Antibody recognition of an acyl carrier protein

An exposed leucine, set among acidic side chains, marks this site on the acyl carrier protein of Chlorobaculum parvum. The binder is an antibody Fv. All structures and binding outcomes here come from computation, not measurement.

Target sequence: MSAAEIKDKVYDIIVSKMGVNKDQITPESKFADDLGADSLDTVELIMELENEFGVQIPDEDAEKIGTVQQAIDYIVNKK

Starting design: VH: QVQLVQSGAEVKKPGSSVKVSCKASGGSLSRRVIHWVRQAPGQGLEWIGRILIALGKANYNQKFKGRATITADKSTSTAYMELSSLRSEDTAVYYCARRGGGAGSSELYWGQGTLVTVSS VL: QIQLTQSPSSLSASVGDRVTITCSASSSVRFIYWYQQKPGKAPKAWIYYTDNLLSGVPSRFSGSGSGTDYTLTISSLQPEDFATYYCQQNFRKDYTFGGGTKVEIK

Predicted structure:
Amino acid sequence: MSAAEIKDKVYDIIVSKMGVNKDQITPESKFADDLGADSLDTVELIMELENEFGVQIPDEDAEKIGTVQQAIDYIVNKK
Amino acid sequence: QVQLVQSGAEVKKPGSSVKVSCKASGGSLSRRVIHWVRQAPGQGLEWIGRILIALGKANYNQKFKGRATITADKSTSTAYMELSSLRSEDTAVYYCARRGGGAGSSELYWGQGTLVTVSS
Amino acid sequence: QIQLTQSPSSLSASVGDRVTITCSASSSVRFIYWYQQKPGKAPKAWIYYTDNLLSGVPSRFSGSGSGTDYTLTISSLQPEDFATYYCQQNFRKDYTFGGGTKVEIK
């Protein structure tokens, strides 16, 4: 799966889980501060990323994923 | 492994409240998101809300805001759904349900259901 | 507020028949989940992410679709497939279920 395909899927997941439009999302967007995610939204986002990409994201790594680009980078690094 | 055990059936009068419990086990506590869904006799499924047990954070279907209160006790891994100002149309089987929580899965696994009957 | 409309609401078919159930969303969604429910029982997860069968689900079941239009297909109906099937979506934090399709065996 290419980085472009990963980015597209991550954006779709964020639209689904955060209730935002795709044009509201930038790589620098912070899930909490810019996209309005609460702690429940964040847990659901992490779980959806794990399911979509077939990866495991330990809680310690999940705590470090605060922006859209950080989520993309994490998935790309894990494949 | 993933197990959801609900409290027993209840008979309630109109205007009263009911509180249904759901004890969850299996998987990581940080990932225990419990959903509440009801099904009136002969009817379809209706989502009430959800809660993350570890943090006690709940979201609600707007239809139920003001009447439903979803809470959790982290120490017993138990979620609760309280419905107030009961009416006869609130008669239903109330289910708790949980995502599988593992990689490659986001389906709901359901408790056994709790029948709540509202009658005069 | 995404509404899911299932069609048909009920059907009767013979053992061995191919059965198709549709689930139509009022606006585009990303995935549909399917649940099987037998009388007096809680629903069981059946298909996730539109086309993935849960463990233990017979291979005669399949799911497909995208956007607003989704289907569940049973390629060769068996007596144990008598049940009501529900579609479900959770796009934009909006958890909704279809009205159900009751499948009866002739």
């Amino acid at each position: 799966m290419s980085a472009a395909e990963i980015k597209d899927k991550v954006y779709d997941i964020i639209v689904s889980k955060m209730g935002v439009n795709k044009d509201q999302i930038t790589p620098e967007s912070k899930f909490a501060d810019d996209l309005g995610a609460d702690s429940l939204d964040t847990v659901e986002l992490i779980m959806e990323l794990e399911n979509e990409f077939g990866v495991q994201i330990p809680d310690e790594d999940a705590e470090k994923i605060g922006t859209v680009q950080q989520a993309i980078d994490y998935i790309v690094n894990k494949k | 492994q993933v197990q959801l055990v609900q409290s027993g059936a209840e008979v309630k009068k109109p205007g009263s409240s009911v509180k249904v419990s759901c004890k969850a086990s299996g998987g990581s506590l940080s990932r225990r998101v419990i959903h509440w869904v009801r099904q009136a006799p002969g009817q379809g499924l209706e989502w009430i809300g959800r809660i993350l047990i570890a943090l006690g954070k709940a979201n609600y279907n707007q239809k139920f805001k003001g009447r439903a209160t979803i809470t959790a006790d982290k120490s017993t891994s138990t979620a609760y759904m309280e419905l107030s100002s009961l009416r006869s149309e609130d008669t239903a089987v109330y289910y708790c349900a949980r995502r599988g929580g593992g990689a490659g899965s986001s389906e709901l696994y359901w408790g056994q259901g709790t029948l709540v009957t509202v009658s005069s | 507020q995404i509404q899911l409309t299932q069609s048909p609401s009920s059907l009767s078919a013979s053992v061995g028949d191919r059965v198709t159930i549709t689930c139509s969303a009022s606006s585009s969604v990303r995935f549909i989940y399917w649940y099987q429910q037998k009388p007096g029982k809680a629903p069981k997860a059946w298909i996730y992410y539109t086309d993935n069968l849960l463990s233990g689900v017979p291979s005669r079941f399949s799911g497909s679709g995208s956007g607003t239009d989704y289907t569940l297909t049973i390629s060769s109906l068996q007596p144990e497939d008598f049940a009501t099937y529900y579609c479900q979506q959770n796009f934009r934090k909006d958890y909704t279920f279809g009205g159900g399709t009751k499948v009866e065996i002739k």

Numbering is sequential along each chain. Binder residues carry the label VH or VL, and unlabelled residues belong to the target. At the start, VH surrounds the leucine, L40, while VL reaches the helix bearing D12 and S16. Each trial is compared with the working design, the best so far.

Trial 1. VL F91S, in CDR-L3, is predicted to boost binding. The phenylalanine rests against V15 and S16, whereas serine only grazes S16, which suggests that a small or polar side chain suits this spot better than a ring. The swap is kept.

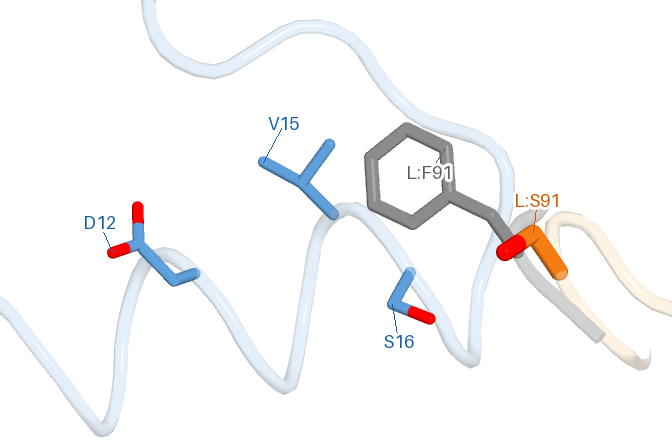
VL F91S beside D12, V15 and S16, with the old side chain gray, the new one orange and target residues blue. Each close-up shows one of several predicted models, with close polar atoms joined by dashes; the text goes by what most predictions agree on, which may be fewer bonds.

Trial 2. VH R99H and VH S105A, both in CDR-H3, diminish predicted binding. Histidine retains the arginine's contact with M47 and hydrogen-bonds to E44, while the serine's backbone hydrogen bond to N51 is lost. Giving up a positive charge beside an acidic helix may contribute. Neither swap is kept.

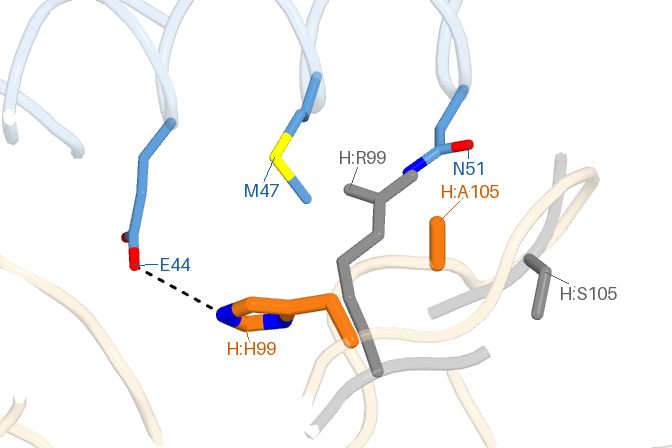
VH R99H and VH S105A with E44, M47 and N51.

Trial 3. In CDR-H2, VH L52I with VH L55N is predicted to diminish binding greatly. VH L52 had lain against L40 and V43, with VH L55 brushing S39. The variant cannot be placed reliably on the target, so no new contacts explain the loss, and it is dropped.

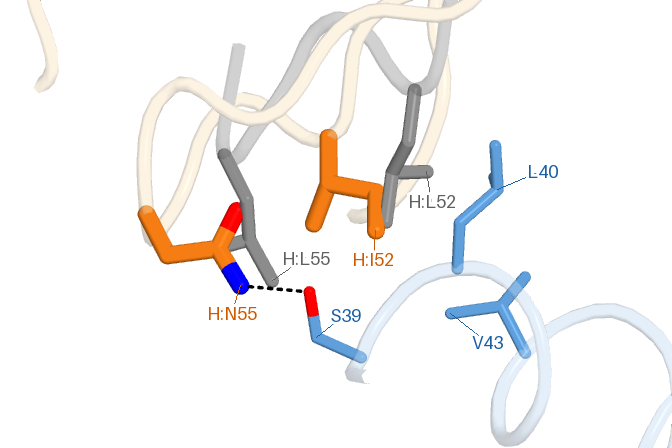
VH L52I and VH L55N near S39, L40 and V43.

Trial 4. Pairing VH R31I with VL K93W sharply diminishes computed binding. The arginine had formed salt bridges with E50 and D59 and bonded to the I57 backbone, and the lysine had paired with D41. Removing both charges plausibly explains why no dependable complex emerges. The working design stands.

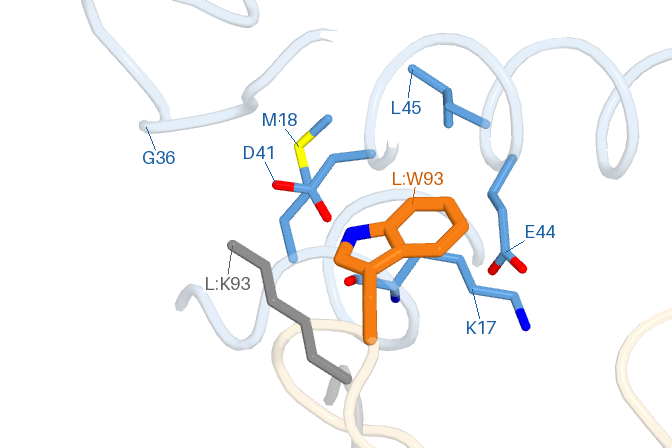
VL K93W among K17, M18, D41 and E44.

Trial 5. VL R30K and VL F31N, in CDR-L1, probably diminish predicted binding. Lysine forms a salt bridge with D12 in place of the arginine's with E52, and asparagine loses the ring's faint contact with E48 and E52. A looser hold on E52 may matter, and both swaps are set aside.

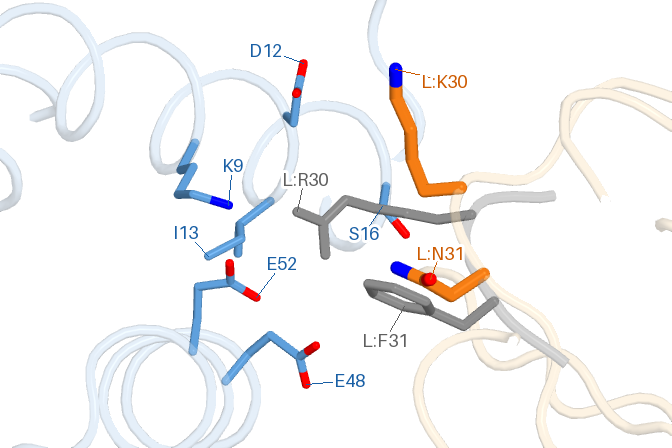
VL R30K and VL F31N with D12, S16, E48 and E52.

Trial 6. VH L52Y plus VH A103T is predicted to diminish binding severely. The leucine had met L40 and V43, while the alanine skimmed the region around N51. Tyrosine may be too bulky here, but without a trustworthy structure neither swap can be singled out. Both are discarded.

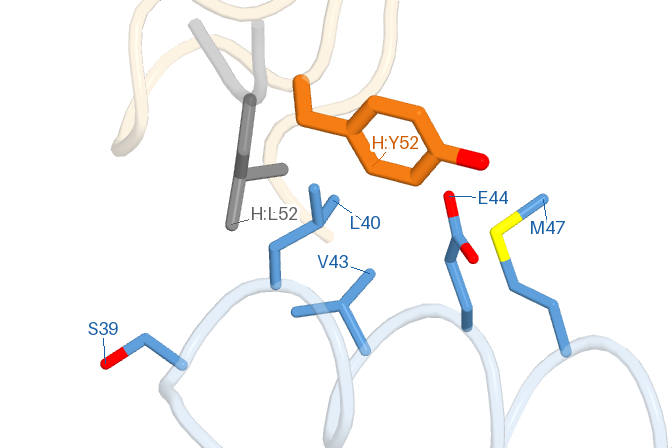
VH L52Y near L40, V43 and M47.

Trial 7. With VH S105Y and VL S91L, modelled binding diminishes. Tyrosine preserves the backbone bond to N51, and leucine restores packing against V15 and S16, while VL R30 trades its E52 salt bridge for one with D12. This fits a preference for serine at VL 91, though the tyrosine may share responsibility. Both serines stay.

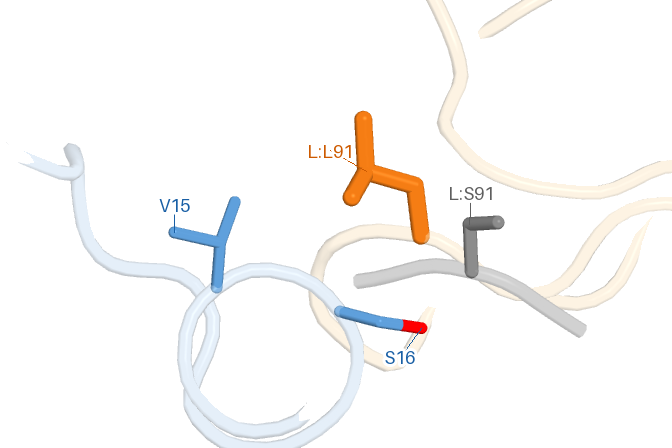
VL S91L beside V15 and S16.

Trial 8. VH V33I and VH L55D together are predicted to boost binding. Valine only just reaches L40, V43 and E44, and isoleucine, one carbon larger, settles against them. Aspartate turns a glancing contact with S39 into a hydrogen bond. Closer packing, the polar bond or both may be responsible, and the pair enters the working design.

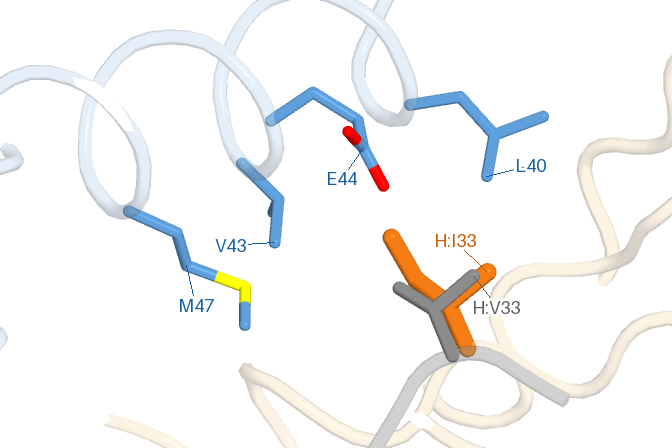
VH V33I with L40, V43, E44 and M47.

Trial 9. Combining VH R50I with VH G102H diminishes predicted binding. Isoleucine still touches L40 but cannot replace the arginine's salt bridges to D41 and E44, and histidine, like glycine, hardly reaches N51. The lost charge is the likelier cause. Neither swap is retained.

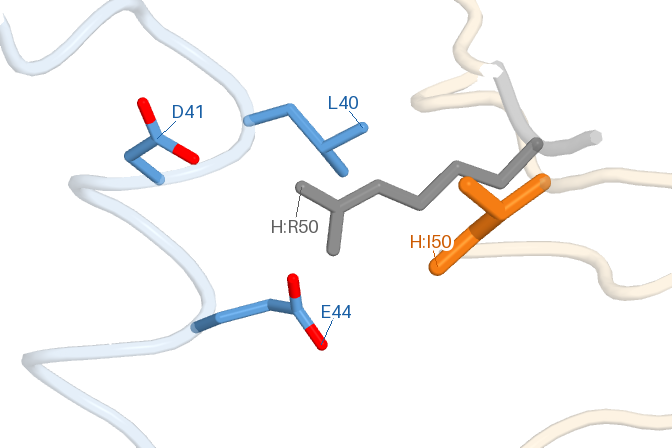
VH R50I near L40, D41 and E44.

Trial 10. VH S30L, in CDR-H1, leaves predicted binding about the same. A hydrogen bond to D59 gives way to packing, and VH S28 takes up a bond to that aspartate, perhaps compensating. The serine remains.

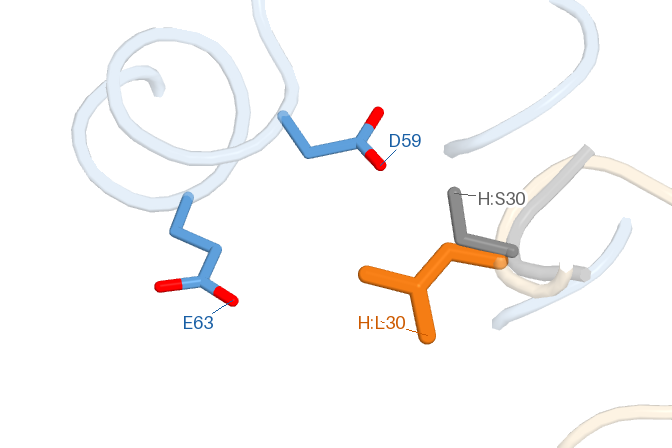
VH S30L beside D59 and E63.

Trial 11. VL F31N with VL K93R makes little difference to computed binding. Arginine keeps the lysine's salt bridge to D41 and also reaches D38 and the G36 backbone, while asparagine stays marginal near E48. VH R99 loses its bridge to E48, which may offset the gains. The pair is not carried forward.

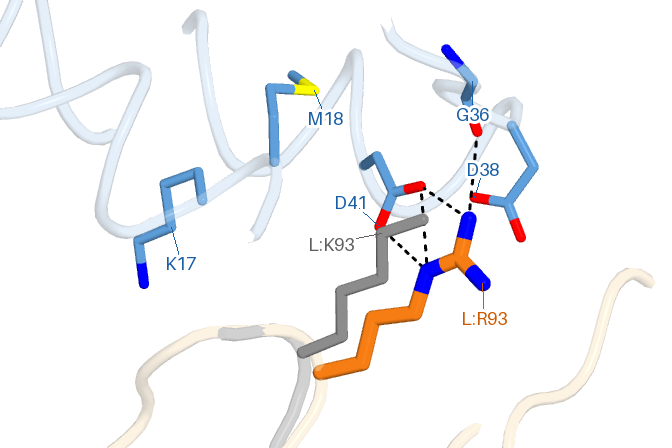
VL K93R with G36, D38 and D41.

Trial 12. VH K57Q and VL K93W are predicted to diminish binding. Glutamine lies against D38 and L40 as lysine did. Tryptophan hydrogen-bonds to D41 and the K17 backbone but forfeits the D41 salt bridge, and E48 loses its bridges to VH R99 and VL R30. Neutral bonds may substitute poorly for charge pairs here, and both lysines stay.

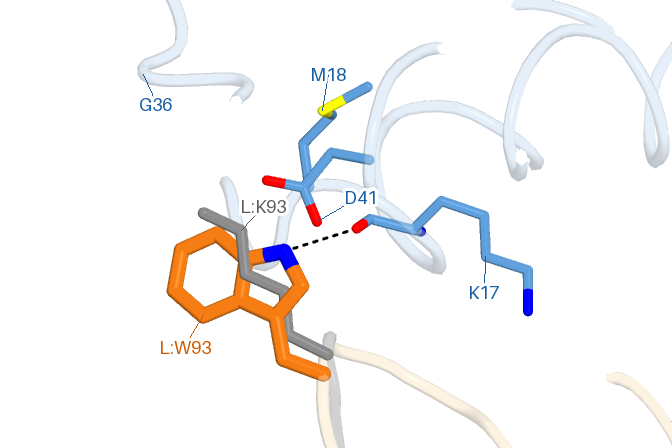
VL K93W near K17, M18, G36 and D41.

Trial 13. After VH K57W, predicted binding is essentially unchanged. Tryptophan maintains the packing against D38 and L40 and adds a hydrogen bond to D38. Charge thus seems dispensable at VH 57, pointing tentatively to VL 93 for the previous loss. The swap is not adopted.

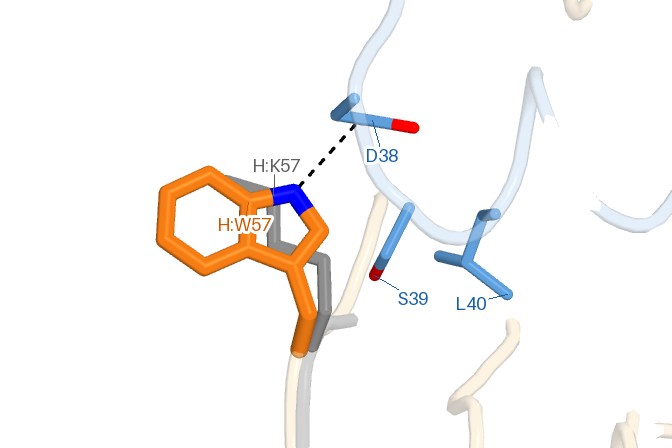
VH K57W beside D38, S39 and L40.

Trial 14. VH G101S with VL K93R is predicted to boost binding slightly. Neither glycine nor serine holds a lasting target contact. Arginine retains the D41 salt bridge but sheds the lysine's packing against M18 and D41, and VH N59 gains a hydrogen bond to D38. These contacts do not clearly explain the gain. Both swaps are kept.

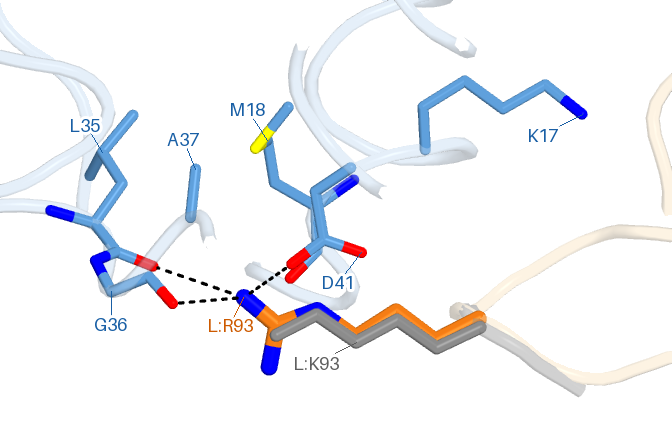
VL K93R among M18, G36 and D41.

Trial 15. The reversal VL R93K has no appreciable effect on modelled binding. Lysine pairs with D41 just as arginine does and regains M18, while the bond from VH N59 to D38 disappears. Either positive side chain appears to serve, and the working design keeps arginine.

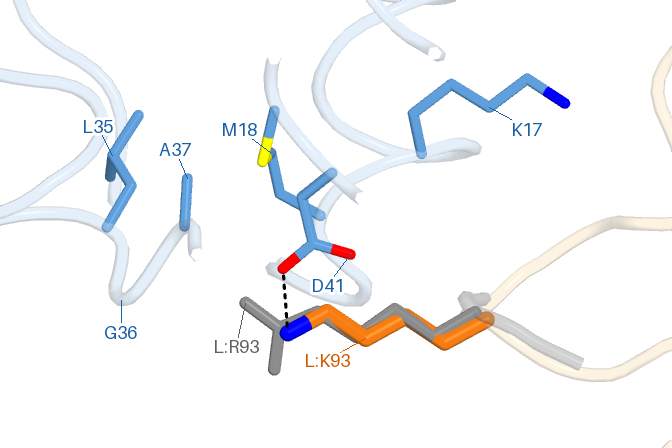
VL R93K among M18, G36 and D41.

Trial 16. With VH G104S, predicted binding holds about level. Glycine brushes N51, and serine adds only faint contacts with E50 and G54, apparently too little to matter. Glycine stays.

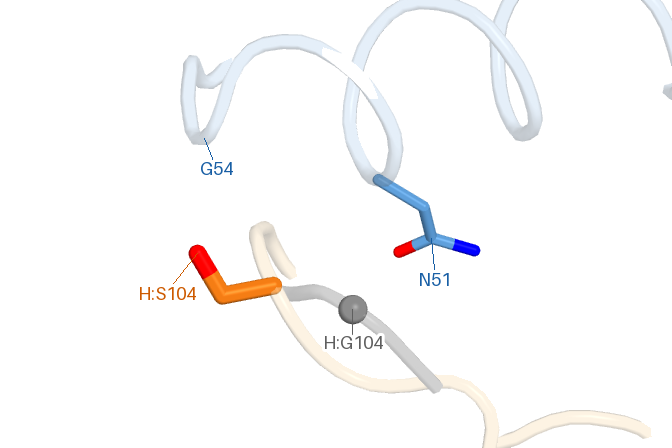
VH G104S near N51 and G54.

Trial 17. VH S106Q is predicted to diminish binding. Serine just touches N51, whereas glutamine also extends toward K17, M47 and E48 without engaging them firmly. VH R99 loses its contact with M47 and its bridge to E48, suggesting that the longer side chain crowds it. The swap is rejected.

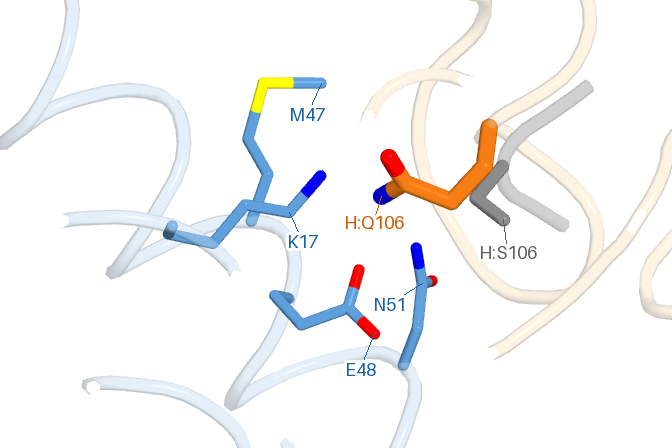
VH S106Q with K17, M47, E48 and N51.

Trial 18. VH R99H and VH S105A, repeated on the current working design, leave predicted binding about the same. Histidine keeps M47 but loses the bridges to E44 and E48, and alanine lacks the backbone bond to N51. New links from VL R30 to E48 and from the VH G104 backbone to E50 may compensate. The contrast with trial 2 suggests that this pair's cost depends on its surroundings. It is not kept.

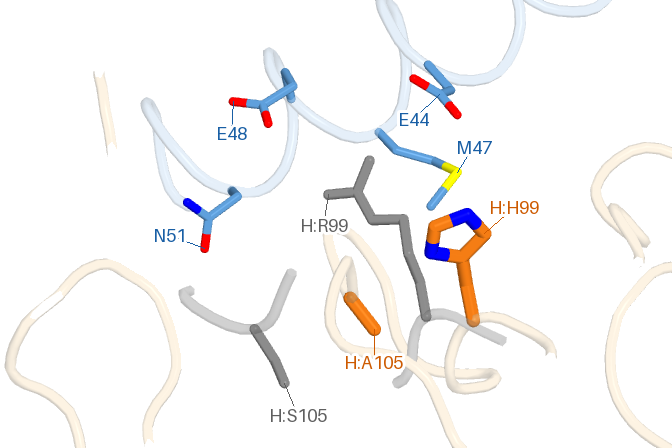
VH R99H and VH S105A with E44, M47, E48 and N51.

The best design overall is that of trial 14, which carries VH V33I, VH L55D, VH G101S, VL F91S and VL K93R. It is predicted to bind far better than the start, with a confidently modelled interface.

Final design: VH: QVQLVQSGAEVKKPGSSVKVSCKASGGSLSRRIIHWVRQAPGQGLEWIGRILIADGKANYNQKFKGRATITADKSTSTAYMELSSLRSEDTAVYYCARRGSGAGSSELYWGQGTLVTVSS VL: QIQLTQSPSSLSASVGDRVTITCSASSSVRFIYWYQQKPGKAPKAWIYYTDNLLSGVPSRFSGSGSGTDYTLTISSLQPEDFATYYCQQNSRRDYTFGGGTKVEIK

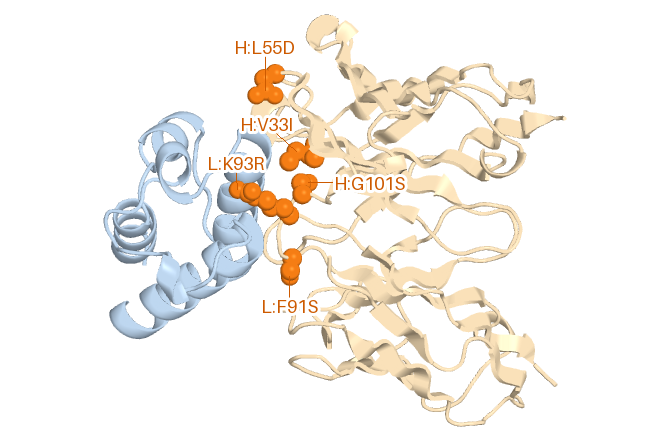
The final complex, with the target pale blue, the binder pale orange and side chains that differ from the start as orange spheres.

The predictions favor a snug hydrophobic center ringed by positive charge. VH I33 and VH L52 cover L40 and V43, with VH D55 bonding to S39 alongside. Around them, VH R31 pairs with E50 and D59, VL R30 with D12 and E52, and both VH R50 and an arginine or lysine at VL 93 with D41. VH R99 bridges E44 and E48, though its importance seems to vary with context. VH 30, VH 57 and VH 104 tolerate the single swaps tried.

The predictions also favor small polar side chains at VL 91 and VH 106. On the less direct evidence of paired swaps, they discourage reshaping VH L52 or removing the charge at VH 31, VH 50 or VL 93.